Biochemist: The target is a bacterial CBS domain-containing protein: MSQTDDKNTFASQSEDEDLYSPIDSSILRRSLKTIMKPAITAEIDATVGECITLMKTKRIGCVLLTSHSKLLGIFTERDVLKKIVGASVELESTSITEVMTTNPQVLNETDTIAYALNFMDLGGYRHIPVVNNVFEPVGIVSVKDIVSYFVEHFADEVLNLPPHPYSINEPETEEEIQEAMEASKDAEKEDDE

The starting minibinder is: DEDEDEEAERKPKRNMDILEIVYGMLTIEDKLLRILMKIFKKADGSEGGEDAHRLLKIFVDDYIEQRELFEEAKEALEELERKIR

A model of the two together, with the target as the first chain:
Amino acid sequence: MSQTDDKNTFASQSEDEDLYSPIDSSILRRSLKTIMKPAITAEIDATVGECITLMKTKRIGCVLLTSHSKLLGIFTERDVLKKIVGASVELESTSITEVMTTNPQVLNETDTIAYALNFMDLGGYRHIPVVNNVFEPVGIVSVKDIVSYFVEHFADEVLNLPPHPYSINEPETEEEIQEAMEASKDAEKEDDE
Amino acid sequence: DEDEDEEAERKPKRNMDILEIVYGMLTIEDKLLRILMKIFKKADGSEGGEDAHRLLKIFVDDYIEQRELFEEAKEALEELERKIR
């Protein structure tokens, strides 16, 4: 218990100022390389069903469509909600090109997080592919990832929250066991059918 | 993963599995939104600058739209299931 003359610091607000400037937008000037996630890709000749399976197994909200390693399109969970669920789409035989967004807005890994936010705000995008100088996907950035980065950066200092409970350094945590049980679905199993 | 029941009549079950994936993502977004709101409350949101406030607005709008789309898709799937059954 640090008992530094904190009782005498009631009037000293400058020390608190340094601790409470965590919402400094300077972290948003960092490059997308800092926060981007690996791009999960599929070939342009994939079916809708194959892309959805990728989204399920990788637990991701979008798949980037490529040909010869170049980015051609994007397919997202929002497309699933708008175009697939409730519609009579044949998942196993419908080409992803029928439902993907072609020529999506892209950014480079050296662009800033704030710049990506501008595109998300103006265009209503949830996801923006990150490409290299030869138009190959090298990552993906989403609003959720930016929020996660922001929260991670400031939650400890501002909210006095514990570290992330799903830390990957506990190999057999109760949480991991519970997720395995839920993911197994093995009892009723979609696997049966 | 086995073949589904090999008939188009079984599409609703597979679509319901897809909705569960989206629902799981919405649950994560809900948690993030709650934490983000707490951060802005504690830090006096005016200190985050325009970019931080824009991040909050974008995420809130995105979450609301995603939730509405999820509910619309769920209703559409339930109606499709009734027509098939």
């Amino acid at each position: 218990m640090s008992q530094t003359d904190d009782k005498n610091t009631f009037a000293s607000q400058s020390e608190d100022e340094d601790l409470y400037s965590p919402i400094d937008s300077s972290i948003l000037r960092r490059s997308l390389k800092t926060i981007m996630k690996p791009a999960i890709t599929a070939e342009i000749d994939a079916t809708v069903g194959e892309c959805i399976t990728l989204m399920k197994t990788k637990r991701i909200g979008c798949v980037l469509l490529t040909s010869h390693s170049k980015l051609l399109g994007i397919f997202t969970e929002r497309d699933v909600l708008k175009k697939i669920v409730g519609a009579s789409v044949e998942l196993e035989s419908t080409s992803i090109t029928e439902v993907m967004t072609t020529n999506p807005q892209v950014l480079n890994e050296t662009d800033t997080i704030a710049y990506a936010l501008n595109f998300m705000d103006l265009g209503g995008y949830r996801h923006i592919p990150v490409v290299n100088n030869v138009f190959e996907p090298v990552g993906i950035v989403s609003v959720k990832d930016i929020v996660s980065y922001f929260v991670e950066h400031f939650a400890d200092e501002v909210l006095n929250l514990p570290p992330h409970p799903y830390s990957i350094n506990e190999p057999e945590t109760e949480e991991e066991i519970q997720e395995a049980m839920e993911a197994s679905k093995d009892a009723e199993k979609e696997d049966d059918e | 993963d086995e073949d589904e029941d090999e008939e188009a009549e079984r599409k609703p079950k597979r679509n319901m599995d897809i909705l569960e994936i989206v629902y799981g993502m919405l649950t994560i977004e809900d948690k993030l939104l709650r934490i983000l709101m707490k951060i802005f409350k504690k830090a006096d949101g005016s200190e985050g600058g325009e970019d931080a406030h824009r991040l909050l607005k974008i995420f809130v709008d995105d979450y609301i739209e995603q939730r509405e789309l999820f509910e619309e898709a769920k209703e559409a799937l339930e109606e499709l299931e009734r027509k098939i059954r």

What is the site like?

Structural biologist: It is mostly helical, with nonpolar target patches around Leu81 and Val147 and charged residues such as Glu77, Arg78 and Arg126. The binder lays two helices across it. Nothing here comes from an assay; the structures and all effects on binding are a model's predictions. Each candidate is compared with the parent, the best design so far.

Biochemist: What does lysine in place of Ile18 do?

Structural biologist: Computed binding goes down sharply. Ile18, on the binder's first helix, only grazes target Val80, Val85 and Leu91, but a charge probably suits that greasy neighborhood poorly. The candidate has no reliable pose.

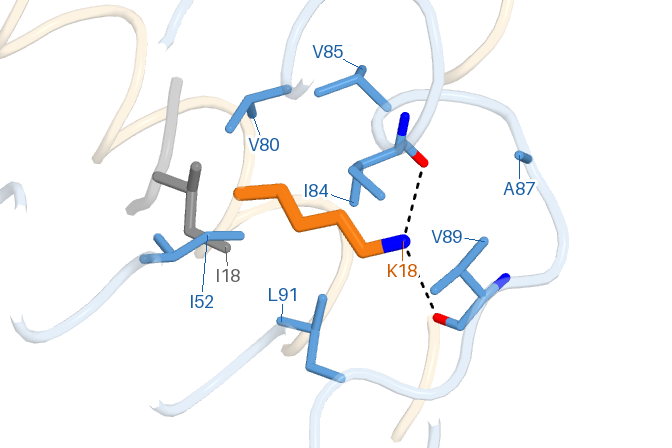
Lysine in place of Ile18 near target Val80, Val85 and Leu91, with the old side chain gray, the new one orange and target residues blue. Only one of the repeated predictions is pictured each time, with dashes for its possible hydrogen bonds; some don't hold up in repeat predictions, and the text doesn't count them.

Biochemist: And glutamate in place of Phe59, on the second helix?

Structural biologist: It is predicted to destabilize the complex severely. The phenyl ring rests on target Val143 and Val147, where a carboxylate would presumably shed water without compensation. No convincing arrangement emerges.

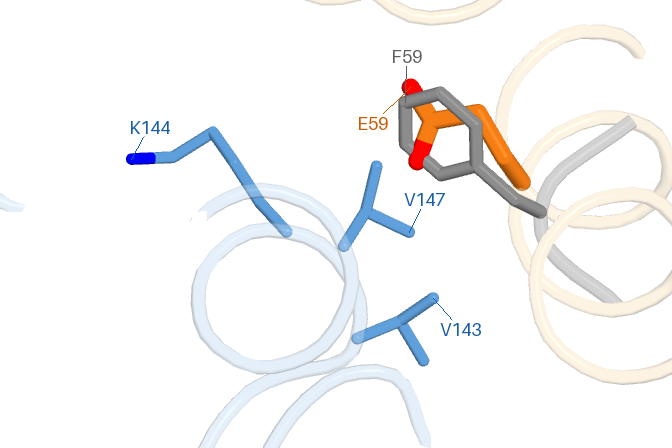
Glutamate in place of Asp's position is shown at residue 59, replacing Phe59 beside target Val143, Lys144 and Val147.

Biochemist: Asparagine in place of Asp1?

Structural biologist: Computed binding is essentially unchanged. Neither residue holds a lasting contact from the binder's tip, and although the pose shifts, the parent stays.

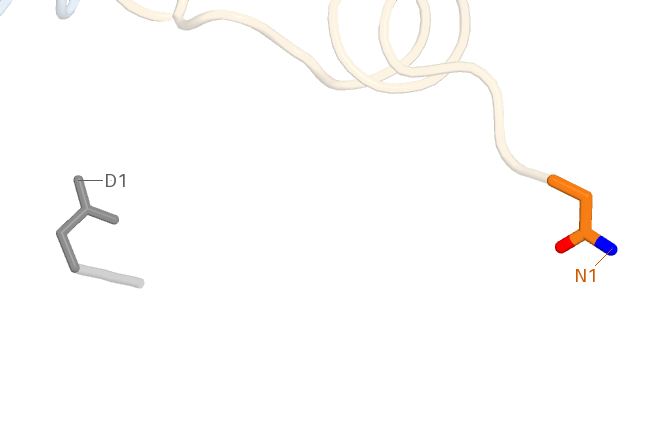
Asparagine in place of Asp1, with no target residue close enough to draw.

Biochemist: What about leucine in place of Ala73?

Structural biologist: That candidate underperforms badly in silico. Ala73, on the second helix, fits against target Leu81 and Val85. Leucine may be too bulky there, though its placement is too uncertain to tell.

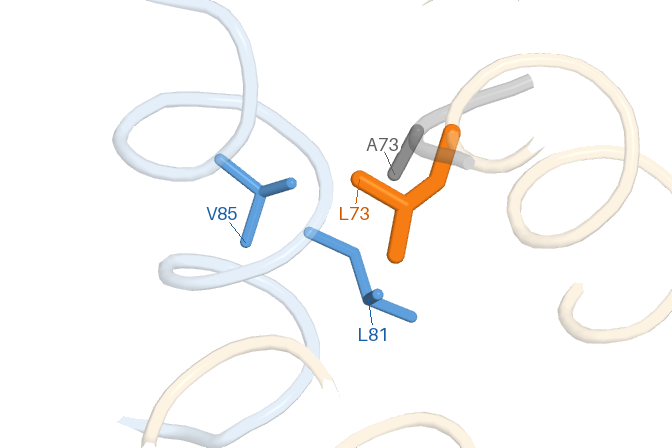
Leucine in place of Ala73, beside target Leu81 and Val85.

Biochemist: Methionine in place of Phe70?

Structural biologist: It is predicted to diminish binding. Phe70 leans on target Leu81 from the second helix. A flexible chain may substitute poorly for a flat ring, but there is no trustworthy pose to inspect.

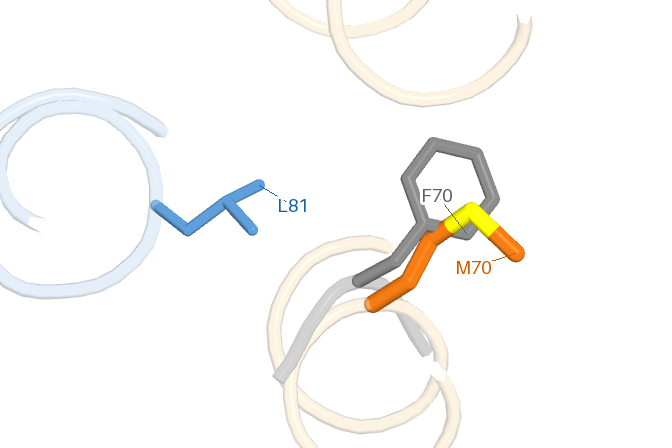
Methionine in place of Phe70, near target Leu81.

Biochemist: How does aspartate in place of Asn15 fare?

Structural biologist: Computed binding goes up. Asn15, early in the first helix, has no steady partner. In a shifted pose, aspartate touches target Val85 and hydrogen-bonds to the backbone of Gly86, plausibly securing this end. The candidate becomes the parent.

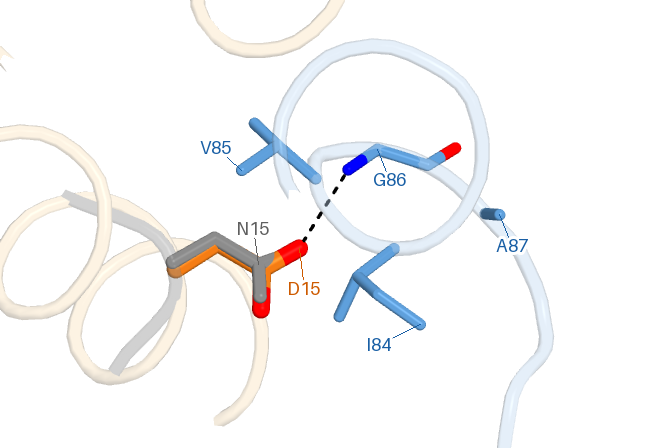
Aspartate in place of Asn15, near target Val85 and Gly86.

Biochemist: Histidine in place of Val22?

Structural biologist: It underperforms by a wide margin in silico. Histidine keeps valine's contact with target Leu81 and reaches Glu77, but the pose moves and binder Gln66 loses its hydrogen bonds to target Glu77 and Arg78. The larger, polar ring probably disturbs the fit.

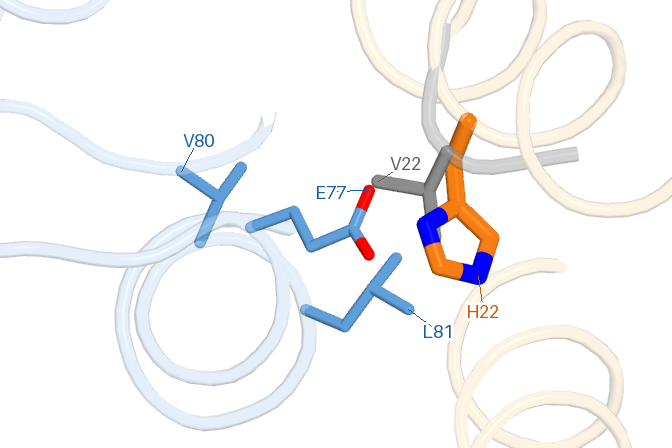
Histidine in place of Val22, beside target Glu77, Val80 and Leu81.

Biochemist: Aspartate in place of Ile21?

Structural biologist: The mutation is predicted to diminish binding greatly. Isoleucine lies against target Lys56, and aspartate forms a salt bridge with it instead, while binder Met25 loses target Ile60. An ion pair apparently cannot replace well-fitted nonpolar packing here.

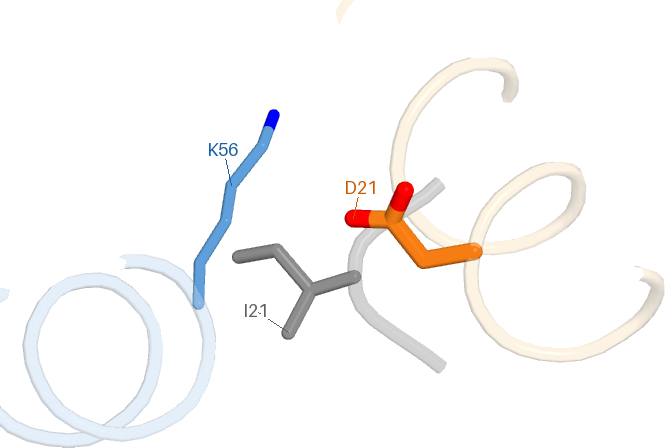
Aspartate in place of Ile21, beside target Lys56.

Biochemist: Isoleucine in place of Lys42?

Structural biologist: Computed binding goes down. Late in the first helix, lysine lies along target Val158, whereas isoleucine meets Leu159 in a shifted pose. This position may prefer a long chain with a charged tip.

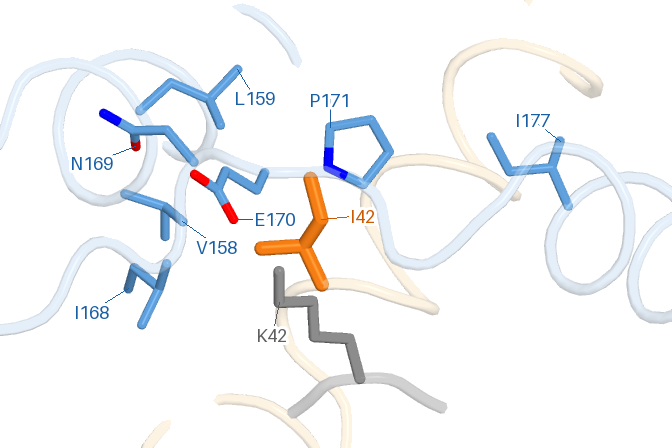
Isoleucine in place of Lys42, near target Val158 and Leu159.

Biochemist: What happens with phenylalanine in place of Leu55?

Structural biologist: It is predicted to destabilize the complex. Leucine, on the second helix, nestles among target Leu117, Ile146, Val147 and Phe150. The ring keeps Leu117 but trades the others for Ile23 and Leu28, and the binder shifts. The pocket seems to select for shape as well as greasiness.

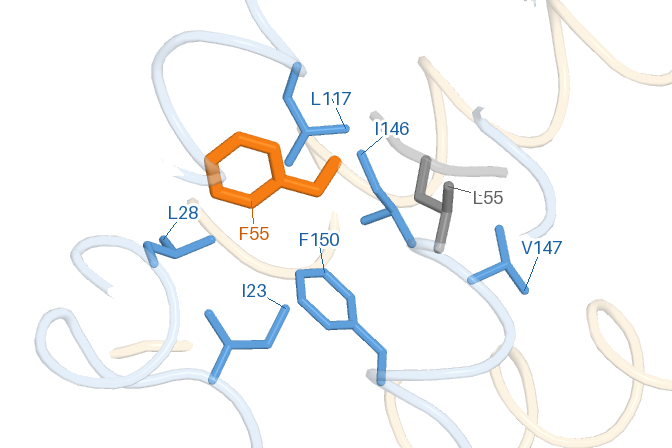
Phenylalanine in place of Leu55, among target Ile23, Leu28, Leu117, Ile146, Val147 and Phe150.

Biochemist: And valine in place of Phe59?

Structural biologist: Computed binding goes down steeply, and the pose is unresolved. Valine is nonpolar but probably too short to cover target Val143 and Val147. Together with the glutamate result, that suggests a need for a large hydrophobic side chain.

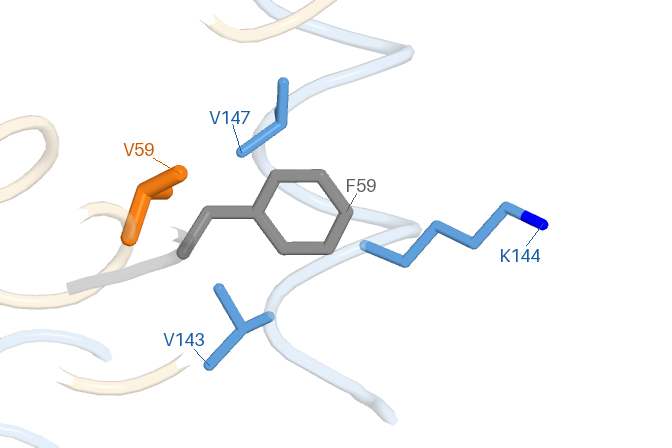
Valine in place of Phe59, near target Val143, Lys144 and Val147.

Biochemist: Glutamate in place of Asp62?

Structural biologist: It performs on a par with the parent in silico and is not kept. From the second helix, aspartate pairs with target Arg78 and Arg126, while glutamate pairs only with Arg78. Preserving the negative charge may be enough.

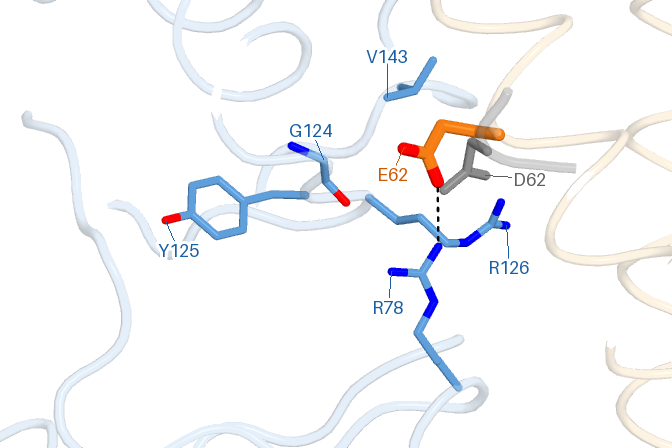
Glutamate in place of Asp62, near target Arg78 and Arg126.

Biochemist: Tryptophan in place of Gln66?

Structural biologist: That is predicted to destabilize the complex considerably. Glutamine hydrogen-bonds to target Glu77, Arg78 and Arg126. Tryptophan keeps the Glu77 bond and reaches Leu81, but abandons the arginines. Its bulky ring likely cannot match an amide that both donates and accepts hydrogen bonds.

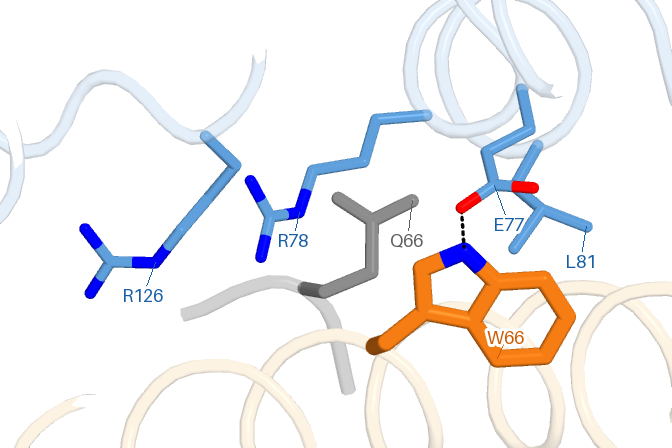
Tryptophan in place of Gln66, among target Glu77, Arg78, Leu81 and Arg126.

Biochemist: Histidine in place of Phe70?

Structural biologist: It is predicted to boost binding, and this candidate becomes the parent. Histidine keeps a flat ring, unlike methionine, yet only brushes target Leu81, so local contacts don't explain the gain. The pose shifts: binder Arg14 now hydrogen-bonds to target Thr53 and the Gly49 backbone, which may contribute. Binder Asp15 is retained but loses its contacts with target Val85 and Gly86.

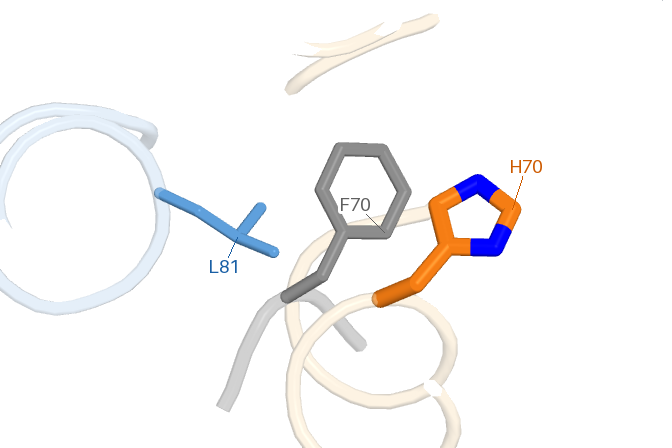
Histidine in place of Phe70, near target Leu81.

Biochemist: Leucine in place of Ala52?

Structural biologist: The candidate underperforms heavily in silico. Both residues touch target Phe150, but with leucine the pose moves and binder Leu55 loses target Ile146. The extra bulk probably wedges the second helix out of position.

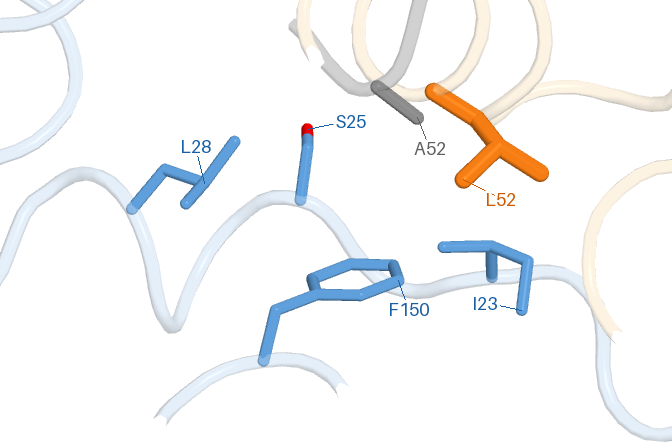
Leucine in place of Ala52, near target Ile23, Leu28 and Phe150.

Biochemist: Methionine in place of Ile21?

Structural biologist: Computed binding goes down a long way. In the current parent, isoleucine sits among target Ile52, Met55, Glu77 and Val80. Methionine exchanges Met55 and Glu77 for Lys56, the pose shifts, and binder Asp17 loses its hydrogen bond to target Thr53. Since aspartate also fares badly, both nonpolar character and branched shape seem to matter.

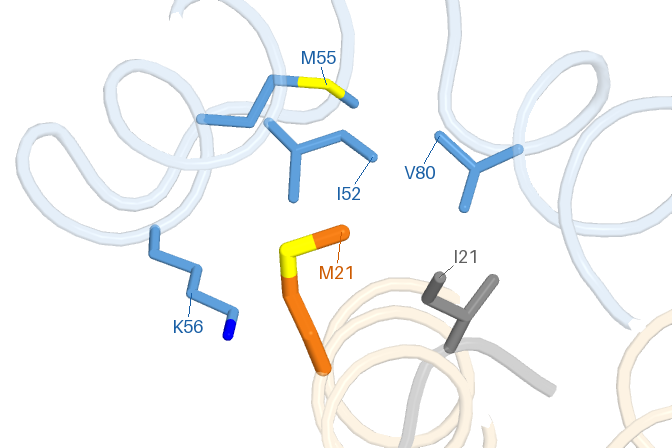
Methionine in place of Ile21, among target Ile52, Met55, Lys56 and Val80.

Biochemist: Arginine in place of Lys42?

Structural biologist: Computed binding holds about level, so the parent stays. Both side chains now lie along target Val158 and Leu159, and arginine's added hydrogen bond to the Val158 backbone brings no evident gain. That fits a preference for a long, basic residue.

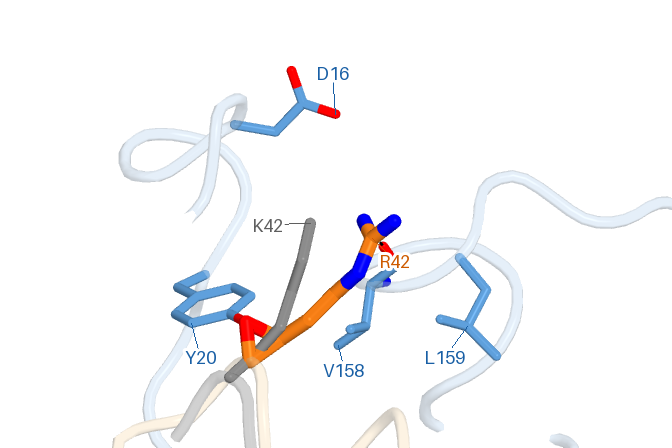
Arginine in place of Lys42, beside target Val158 and Leu159.

Biochemist: Which design comes out best overall?

Structural biologist: The one carrying aspartate in place of Asn15 and histidine in place of Phe70. It far outperforms the starting design in silico, and its interface is modelled with confidence.

Its sequence is: DEDEDEEAERKPKRDMDILEIVYGMLTIEDKLLRILMKIFKKADGSEGGEDAHRLLKIFVDDYIEQRELHEEAKEALEELERKIR

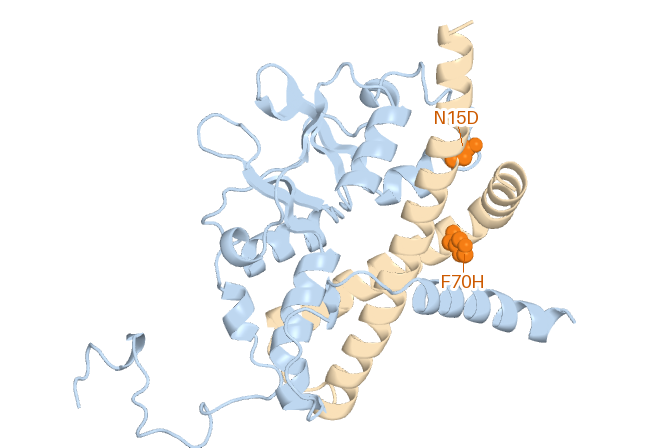
The final complex, with the target pale blue, the binder pale orange and side chains that differ from the start as orange spheres.

Biochemist: So what does this target want from a binder?

Structural biologist: The predictions favor closely fitted nonpolar side chains on both patches. Binder Ile18, Ile21 and Val22 cover target Ile52, Val80 and Leu81, while binder Leu55 and Phe59 cover the surface around target Val147. Between the patches, they favor an acid at binder position 62 and glutamine at 66, facing the target's arginines.

Toward the edges, they favor lysine or arginine at binder position 42, along with Asp15 and His70, though neither of those last two makes a firm contact in the final pose. They argue against charges at binder positions 18, 21 and 59, extra bulk at 22, 52, 66 and 73, and even nonpolar swaps that change the shape at 21, 55 or 59.